Biochemist: An arginine juts from a helix of the target, a translational machinery protein from Betaproteobacteria, facing a cluster of antibody aspartates.

The target is: MSHYHCVVWIDHREAHVIHFKPDDAEESIIHPKSKHKAHLHHKEGVIGPGKTPPDDKYNQEVADAIKDAGEILIVGPSTAKLELFKYLQKHAPAIAARVVSVETVDHPTDGQLLKFARRHFEADDRMRPQT

The starting Fv is: VH: EVQLVESGGGLIQPGGSLRLSCVVSGFIFSNSYMSWIRQAPGKGLEWVSVIKNSGSTYYADSVKGRFTISRDSSQNTLYLQMNSLRAEDTAVYYCARTNSLDGAWGQGTLVTVSS VL: DIQMTQSPSPLSASVGDRVTITCQASQDIDDYLNWYQQKPGKAPKLLIHDDFFLQAGVPSRFSGSGSGTDFTFTISSLQPEDIATYYCQQIKSIPWTFGGGTKVEIK

Co-folded model of the target and the binder:
């Protein structure tokens, strides 16, 4: 089992998955497959205000990308982060149990996202020892 | 949607006790750092206490030994037990999610300690 | 404990002015500093996390900079809705102390 931390920034167009440890990080980007979408996916959710229908294939690809992480942070600007978390709770409860937070953020750079994620998981180190 | 709702404030005599509650929703409460922050009328903000996801607790020196932070994750509720209240404890008390980007705060509940 | 000294307080400015608020820590806090906005009768709102991370929905006219002990919060062009009290908070070590606040008013 990997002990890597992971942060996922996700909206309905792409997911940025960053696996990291103190001195290293690996990034990947996951897109919904618009050319292979089921008959349920079309442009009505992309053009106007309102939410895009849940995309189980997209959420499963993200789940596969994060399945080996020990602790997971999910962030994003809109409803895709909650859709992903609900998908994990239903279809991958072991992964969902490792999600430590789901938070609203705009579109940070990947560098800003990584810096936040590192600090999020380091918070215990900043607290005064309780000996 | 993240929501935090405090309750339990009121008027109390010096030396008395109150328990504040904060009911939360819209985030993973059991794994969140939760804080109480207070603001005396017309004054600035003062951090009071935090409970970590591990259950470890920390207090400002001004309240240590008198206040106890706790949580019931099954009810999504954060508590602050306040004992031996003093006039200087008079404030609006906010619960807040800390160590998080969204940094959500409740609307506050007023505690007045007056003789 | 880490003391946070905030200035100026109060501050009067005109709409469109660049507003600068400073916060000084009594010891090195790297860039572990938050900035909050509080409007009268409302709860504080986190604007900037860790001195650089602008919260969702916060206008880009707000920014933070600095590291170590000296920090600056800037509103590049003051708007009427920015009338509020602004607080810094160090998040380096417990207790997570706040600055005294800066009340920003329209002149």
């Amino acid at each position: 089992m990997s002990h890597y931390h992971c942060v996922v920034w996700i909206d309905h167009r792409e997911a940025h998955v960053i696996h990291f440890k103190p001195d290293d990080a690996e990034e990947s980007i996951i897109h919904p497959k618009s050319k292979h979408k089921a008959h349920l996916h079309h442009k009505e959710g992309v053009i106007g205000p309102g939410k895009t229908p849940p995309d189980d294939k997209y959420n499963q690809e993200v789940a596969d990308a994060i399945k080996d992480a020990g602790e997971i942070l999910i962030v994003g600007p809109s409803t895709a982060k909650l859709e992903l978390f609900k998908y994990l709770q239903k279809h991958a409860p072991a992964i969902a149990a490792r999600v430590v937070s789901v938070e609203t953020v705009d579109h940070p750079t990947d560098g800003q996202l990584l810096k936040f994620a590192r600090r999020h998981f380091e918070a215990d180190d900043r607290m005064r020892p309780q000996t | 949607e993240v929501q935090l709702v405090e309750s339990g404030g009121g008027l109390i005599q010096p030396g008395g006790s109150l328990r504040l509650s904060c009911v939360v929703s819209g985030f993973i409460f059991s794994n969140s750092y939760m804080s109480w922050i207070r603001q005396a009328p017309g004054k600035g903000l003062e951090w009071v206490s935090v409970i970590k996801n591990s259950g470890s607790t920390y207090y400002a020196d001004s309240v240590k030994g008198r206040f106890t932070i706790s949580r019931d994750s099954s009810q999504n509720t954060l508590y602050l037990q306040m004992n031996s209240l003093r006039a200087e404890d008079t404030a609006v008390y906010y619960c807040a999610r800390t160590n998080s980007l969204d940094g959500a705060w409740g609307q506050g509940t007023l505690v007045t300690v007056s003789s | 404990d880490i003391q946070m000294t905030q200035s100026p307080s109060p501050l009067s400015a005109s709409v469109g002015d660049r507003v600068t608020i400073t916060c000084q820590a009594s010891q090195d806090i790297d860039d572990y500093l938050n900035w909050y906005q509080q409007k009268p009768g409302k709860a504080p709102k986190l604007l900037i996390h860790d001195d650089f991370f602008l919260q969702a929905g916060v206008p880009s006219r707000f920014s933070g900079s600095g590291s170590g002990t000296d920090f600056t919060f800037t509103i590049s062009s003051l708007q009427p809705e920015d009338i509020a009290t602004y607080y810094c908070q160090q998040i380096k070590s417990i207790p997570w102390t706040f600055g005294g606040g800066t009340k920003v008013e329209i002149k």

How should I read the comparisons?

Structural biologist: All structures and binding effects here come from prediction rather than experiment. Numbering is sequential along each chain, and residues without VH or VL belong to the target. Each candidate is built on, and compared with, the incumbent, the best design so far.

Biochemist: What does VH N53R do?

Structural biologist: It is predicted to be advantageous and becomes the incumbent. In CDR-H2, VH Asn53 has no consistent partner. Arginine forms a salt bridge with Glu71 and rests against Val100, so reach and positive charge probably both contribute.

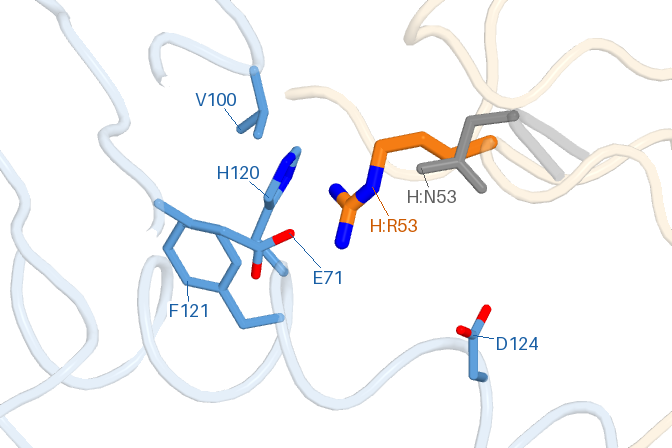
VH N53R near Glu71, Val100 and Phe121, with the old side chain gray, the new one orange and target residues blue. Each close-up shows one of several predicted models, with close polar atoms joined by dashes; the text follows the consensus of the predictions, so the two can differ.

Biochemist: What about VH R53V with VL D31N, D50E and S93V?

Structural biologist: The calculation strongly disfavors them, and the docking is too uncertain to assign new contacts. In the incumbent, VH Arg53 pairs with Glu71, VL Asp31 with Lys115 and Arg119, and VL Asp50 with Arg119, while VL Ser93 hydrogen-bonds to Gln130. Removing charges may matter, but no single mutation can be blamed.

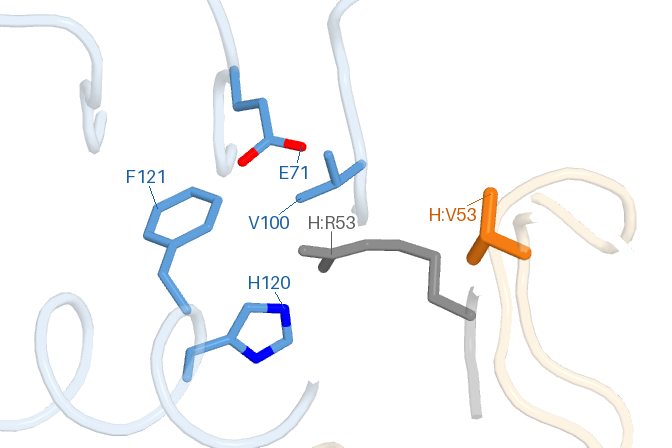
VH R53V beside Glu71, Val100, His120 and Phe121.

Biochemist: And VH N99G, in CDR-H3?

Structural biologist: The modelled interaction gets weaker. VH Asn99 hydrogen-bonds with His120, whereas glycine hardly reaches it, and a new contact between VH Tyr58 and Pro129 does not compensate. Glycine's flexibility may loosen the loop.

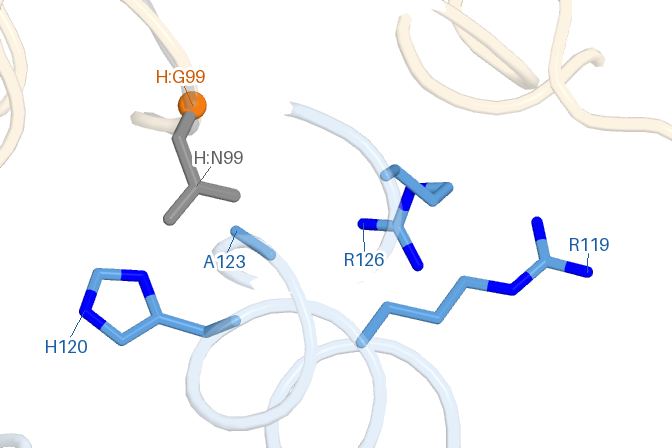
VH N99G with Arg119, His120, Ala123 and Arg126.

Biochemist: How does VH L101Q fare?

Structural biologist: It is expected to hurt. Like leucine, glutamine lies against Val105 and Phe116 and keeps the backbone hydrogen bond to Glu103. A polar amide presumably suits that greasy patch less well. VL Phe52 also loses Gln112, and VL Phe53 loses Pro108.

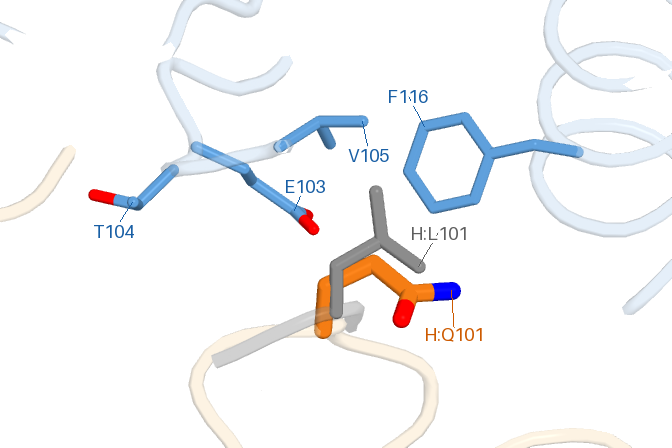
VH L101Q with Glu103, Thr104, Val105 and Phe116.

Biochemist: What happens with VH K52T?

Structural biologist: The calculation favors it, so it joins VH Arg53 in the incumbent. Lysine's salt bridge to Asp124 gives way to a threonine hydrogen bond. VH Ser54 now bonds to Asp124 too, and VH Ser100 to Glu103. The shorter side chain may let the loops settle closer, outweighing the lost charge pair.

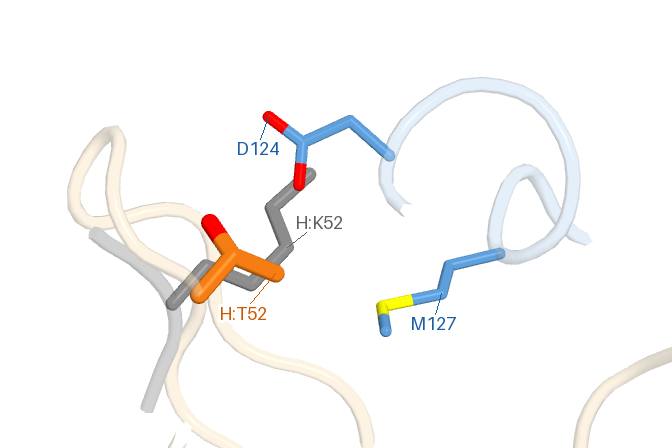
VH K52T next to Asp124 and Met127.

Biochemist: Suppose VH Y33V, T52V and Y58I come with VL I91P?

Structural biologist: That candidate is predicted to be damaging. All three new VH side chains touch Met127, but the hydrogen bonds from VH Tyr33, Thr52 and Ser54 to Asp124 disappear. VL Pro91 lacks isoleucine's backbone bond to Arg126. Hydrophobic contact seems a poor replacement for this polar network, though the effects cannot be separated.

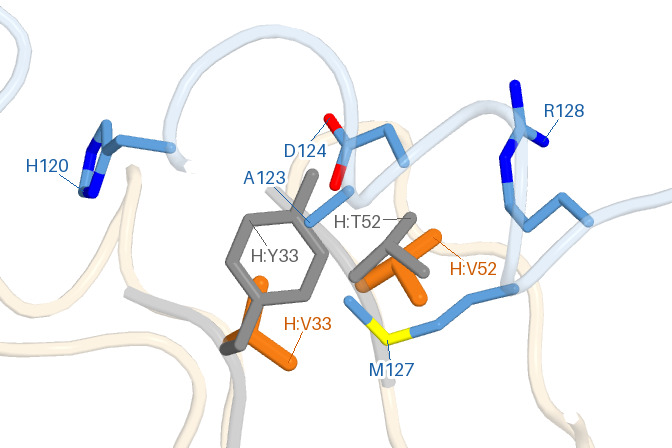
VH Y33V and T52V with His120, Ala123, Asp124, Met127 and Arg128.

Biochemist: What does VH N99G do now that VH Thr52 is present?

Structural biologist: Again the calculation disfavors it. Glycine keeps a backbone hydrogen bond to His120 this time, but VH Ser54 lets go of Asp124 and VH Ser100 of Glu103. I infer that a side chain here helps steady the surrounding loops.

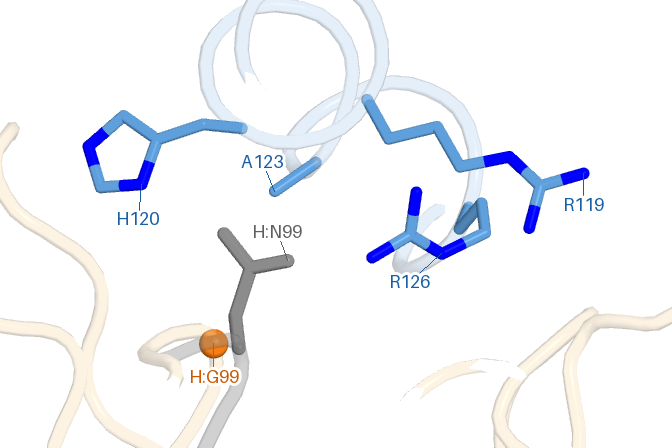
VH N99G near His120 and Ala123.

Biochemist: What of VH N31G, R53N and D102E with VL F53I?

Structural biologist: They are predicted to be tolerated, with no clear gain, so the incumbent stays. VH Gly31 loses a hydrogen bond to the Val99 backbone, VH Asn53 gives up the Glu71 salt bridge, and VL Ile53 only grazes Val105, Gln112 and Phe116, where phenylalanine packs. However, VH Glu102 adds a hydrogen bond to Thr104, and VH Ser56 and Tyr58 bond to Asp124. Gains and losses may cancel.

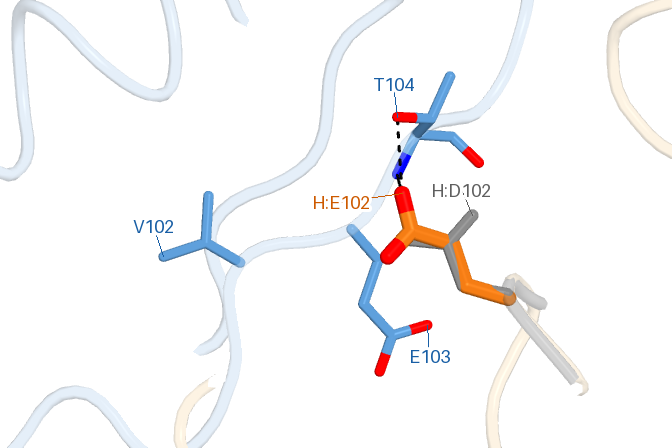
VH D102E alongside Val102, Glu103 and Thr104.

Biochemist: And VL D50Y, in CDR-L2?

Structural biologist: The modelled interaction is essentially unchanged, and the mutation is not kept. Aspartate's salt bridge to Arg119 goes, but tyrosine lies against Phe116 and Arg119, and VL Tyr32 gains a hydrogen bond to that arginine. Aromatic packing can apparently stand in for this charge.

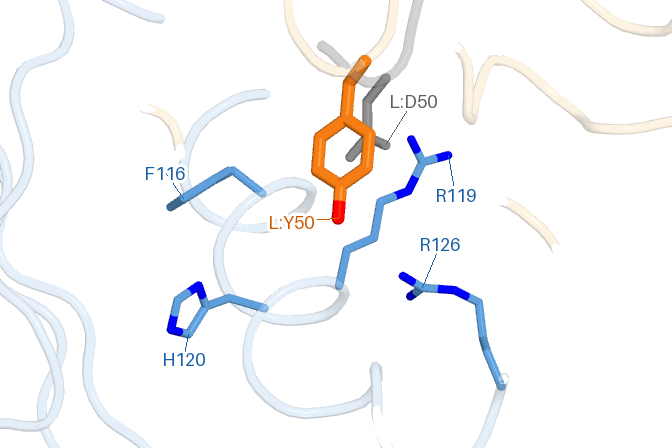
VL D50Y with Phe116, Arg119, His120 and Arg126.

Biochemist: How about VH N99L with VL F53M, I91T and K92Y?

Structural biologist: Together they are expected to help, and all enter the incumbent. VH Leu99 retains a backbone bond to His120, and VL Thr91 one to Arg126. VL Tyr92 adds its own backbone bond to Arg126, which lysine scarcely meets. VL Met53 keeps Gln112 but relinquishes Val105 and Phe116. Meanwhile, VH Tyr33 gains packing and a hydrogen bond at His120. A better fit along the helix is plausible, but the credit belongs to the set.

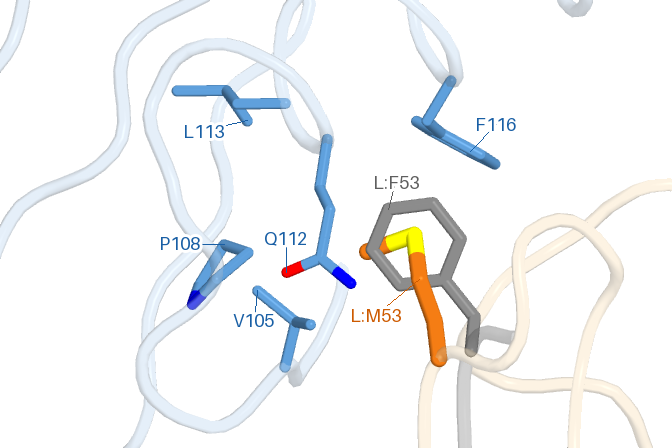
VL F53M with Val105, Pro108, Gln112, Leu113 and Phe116.

Biochemist: What follows from VH T52S, R53S and L99G with VL I94V?

Structural biologist: The modelled interaction gets much weaker. The serines lose the Asp124 hydrogen bond and the Glu71 salt bridge, respectively, and both glycine and VH Tyr33 withdraw from His120. VL Val94 reaches Met127, unlike isoleucine, but shrinking these VH side chains together probably removes too much support.

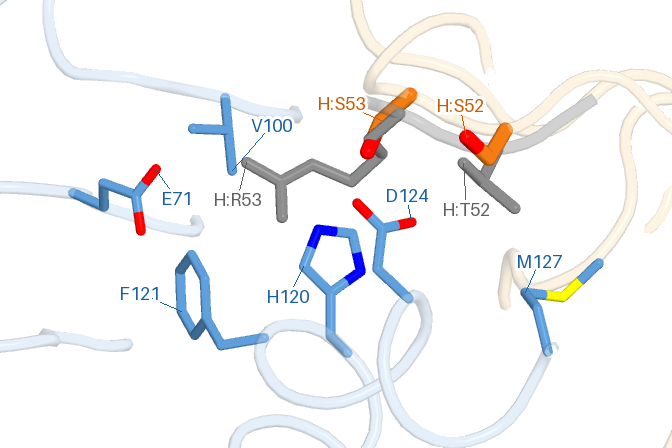
VH R53S and T52S with Glu71, Phe121, Asp124 and Met127.

Biochemist: What about VL D31Y, in CDR-L1?

Structural biologist: It is predicted to be damaging. Aspartate forms salt bridges with Lys115 and Arg119, whereas tyrosine merely leans on Lys115. VL Asp30 and Tyr32 also lose their bonds to Arg119, although VL Thr91 picks it up. Negative charge seems harder to replace here than at VL position 50.

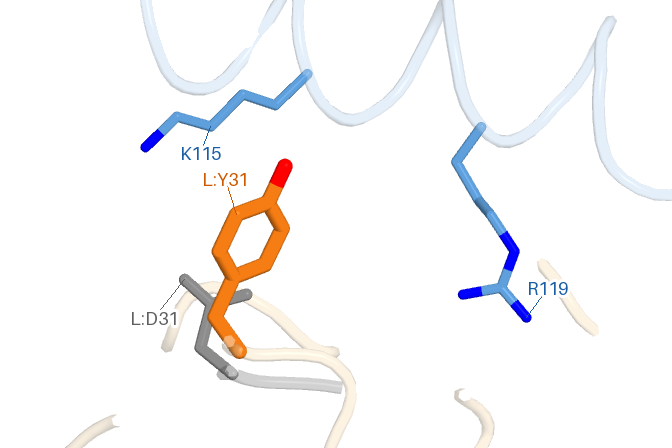
VL D31Y facing Lys115 and Arg119.

Biochemist: And VH R53K, Y58F and L101F with VL D30T?

Structural biologist: This combination is expected to hurt badly. VH Lys53 keeps Glu71 but loses Phe121, and VH Phe58 still touches Met127. VH Phe101 keeps leucine's partners and adds Val75. VL Thr30 forfeits a salt bridge to Arg119, while VH Tyr33 leaves His120 and VH Thr52 loses its Asp124 bond. The larger ring might displace neighboring loops, but the cause is unresolved.

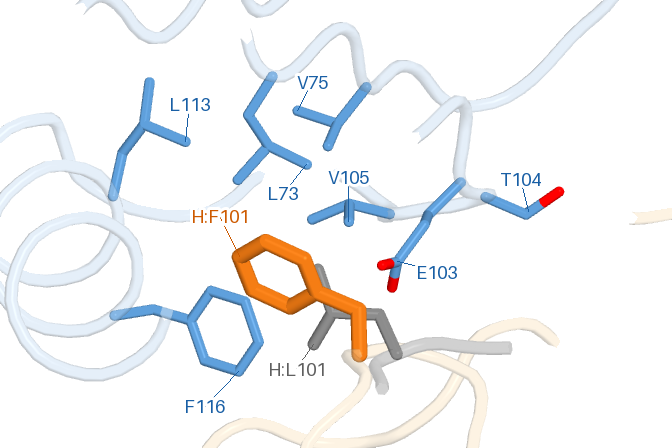
VH L101F among Val75, Glu103, Val105 and Phe116.

Biochemist: How do VH V50L and R53I fare with VL D50N and W96Y?

Structural biologist: They are heavily disfavored by the calculation. VH Leu50 gains packing against Met127, while VL Tyr96 largely loses tryptophan's contact there. VH Ile53 and VL Asn50 surrender the salt bridges to Glu71 and Arg119, and VH Tyr33 and Leu99 lose their bonds to His120. These losses probably accumulate.

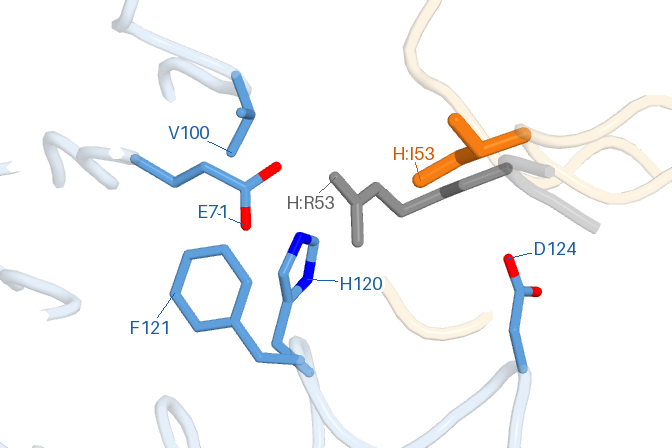
VH R53I with Glu71, Val100, His120, Phe121 and Asp124.

Biochemist: Which design comes out best?

Structural biologist: The one carrying VH K52T, N53R and N99L with VL F53M, I91T and K92Y. Its predicted binding is far better than the starting design's, and its interface is modelled confidently.

Its sequence is: VH: EVQLVESGGGLIQPGGSLRLSCVVSGFIFSNSYMSWIRQAPGKGLEWVSVITRSGSTYYADSVKGRFTISRDSSQNTLYLQMNSLRAEDTAVYYCARTLSLDGAWGQGTLVTVSS VL: DIQMTQSPSPLSASVGDRVTITCQASQDIDDYLNWYQQKPGKAPKLLIHDDFMLQAGVPSRFSGSGSGTDFTFTISSLQPEDIATYYCQQTYSIPWTFGGGTKVEIK

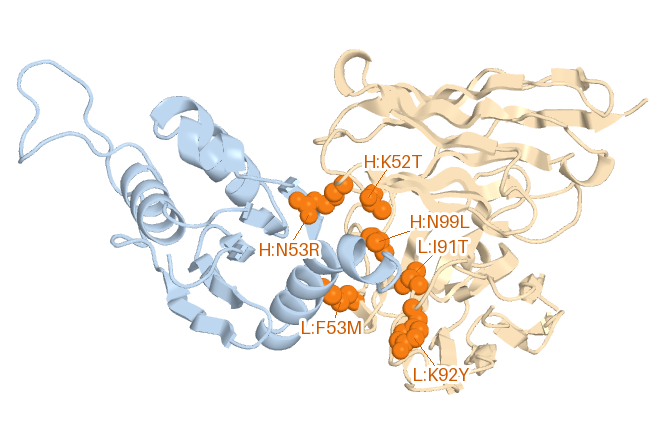
The whole final complex, with the target pale blue, the binder pale orange and side chains that differ from the start as orange spheres.

Biochemist: So what does this target want from a binder?

Structural biologist: The predictions favor acidic residues facing Lys115 and Arg119, particularly VL Asp31, supported by VL Asp30, Asp50 and Asp51, although tyrosine serves at VL position 50. They favor VH Arg53 reaching Glu71, though other changes can apparently offset its loss, and hydrogen-bonding partners for Asp124: VH Tyr33, Thr52 and Ser54.

In the preferred model, hydrophobic VH Leu101 covers Val105 and Phe116, VH Arg97 and Ser100 engage Glu103, and VH Tyr58 and VL Trp96 flank Met127. Backbone bonds link VH Leu99 to His120, and VL Thr91 and Tyr92 to Arg126.

The calculations argue against glycine at VH position 99, glutamine at VH position 101, tyrosine at VL position 31, and stripping away several polar contacts at once.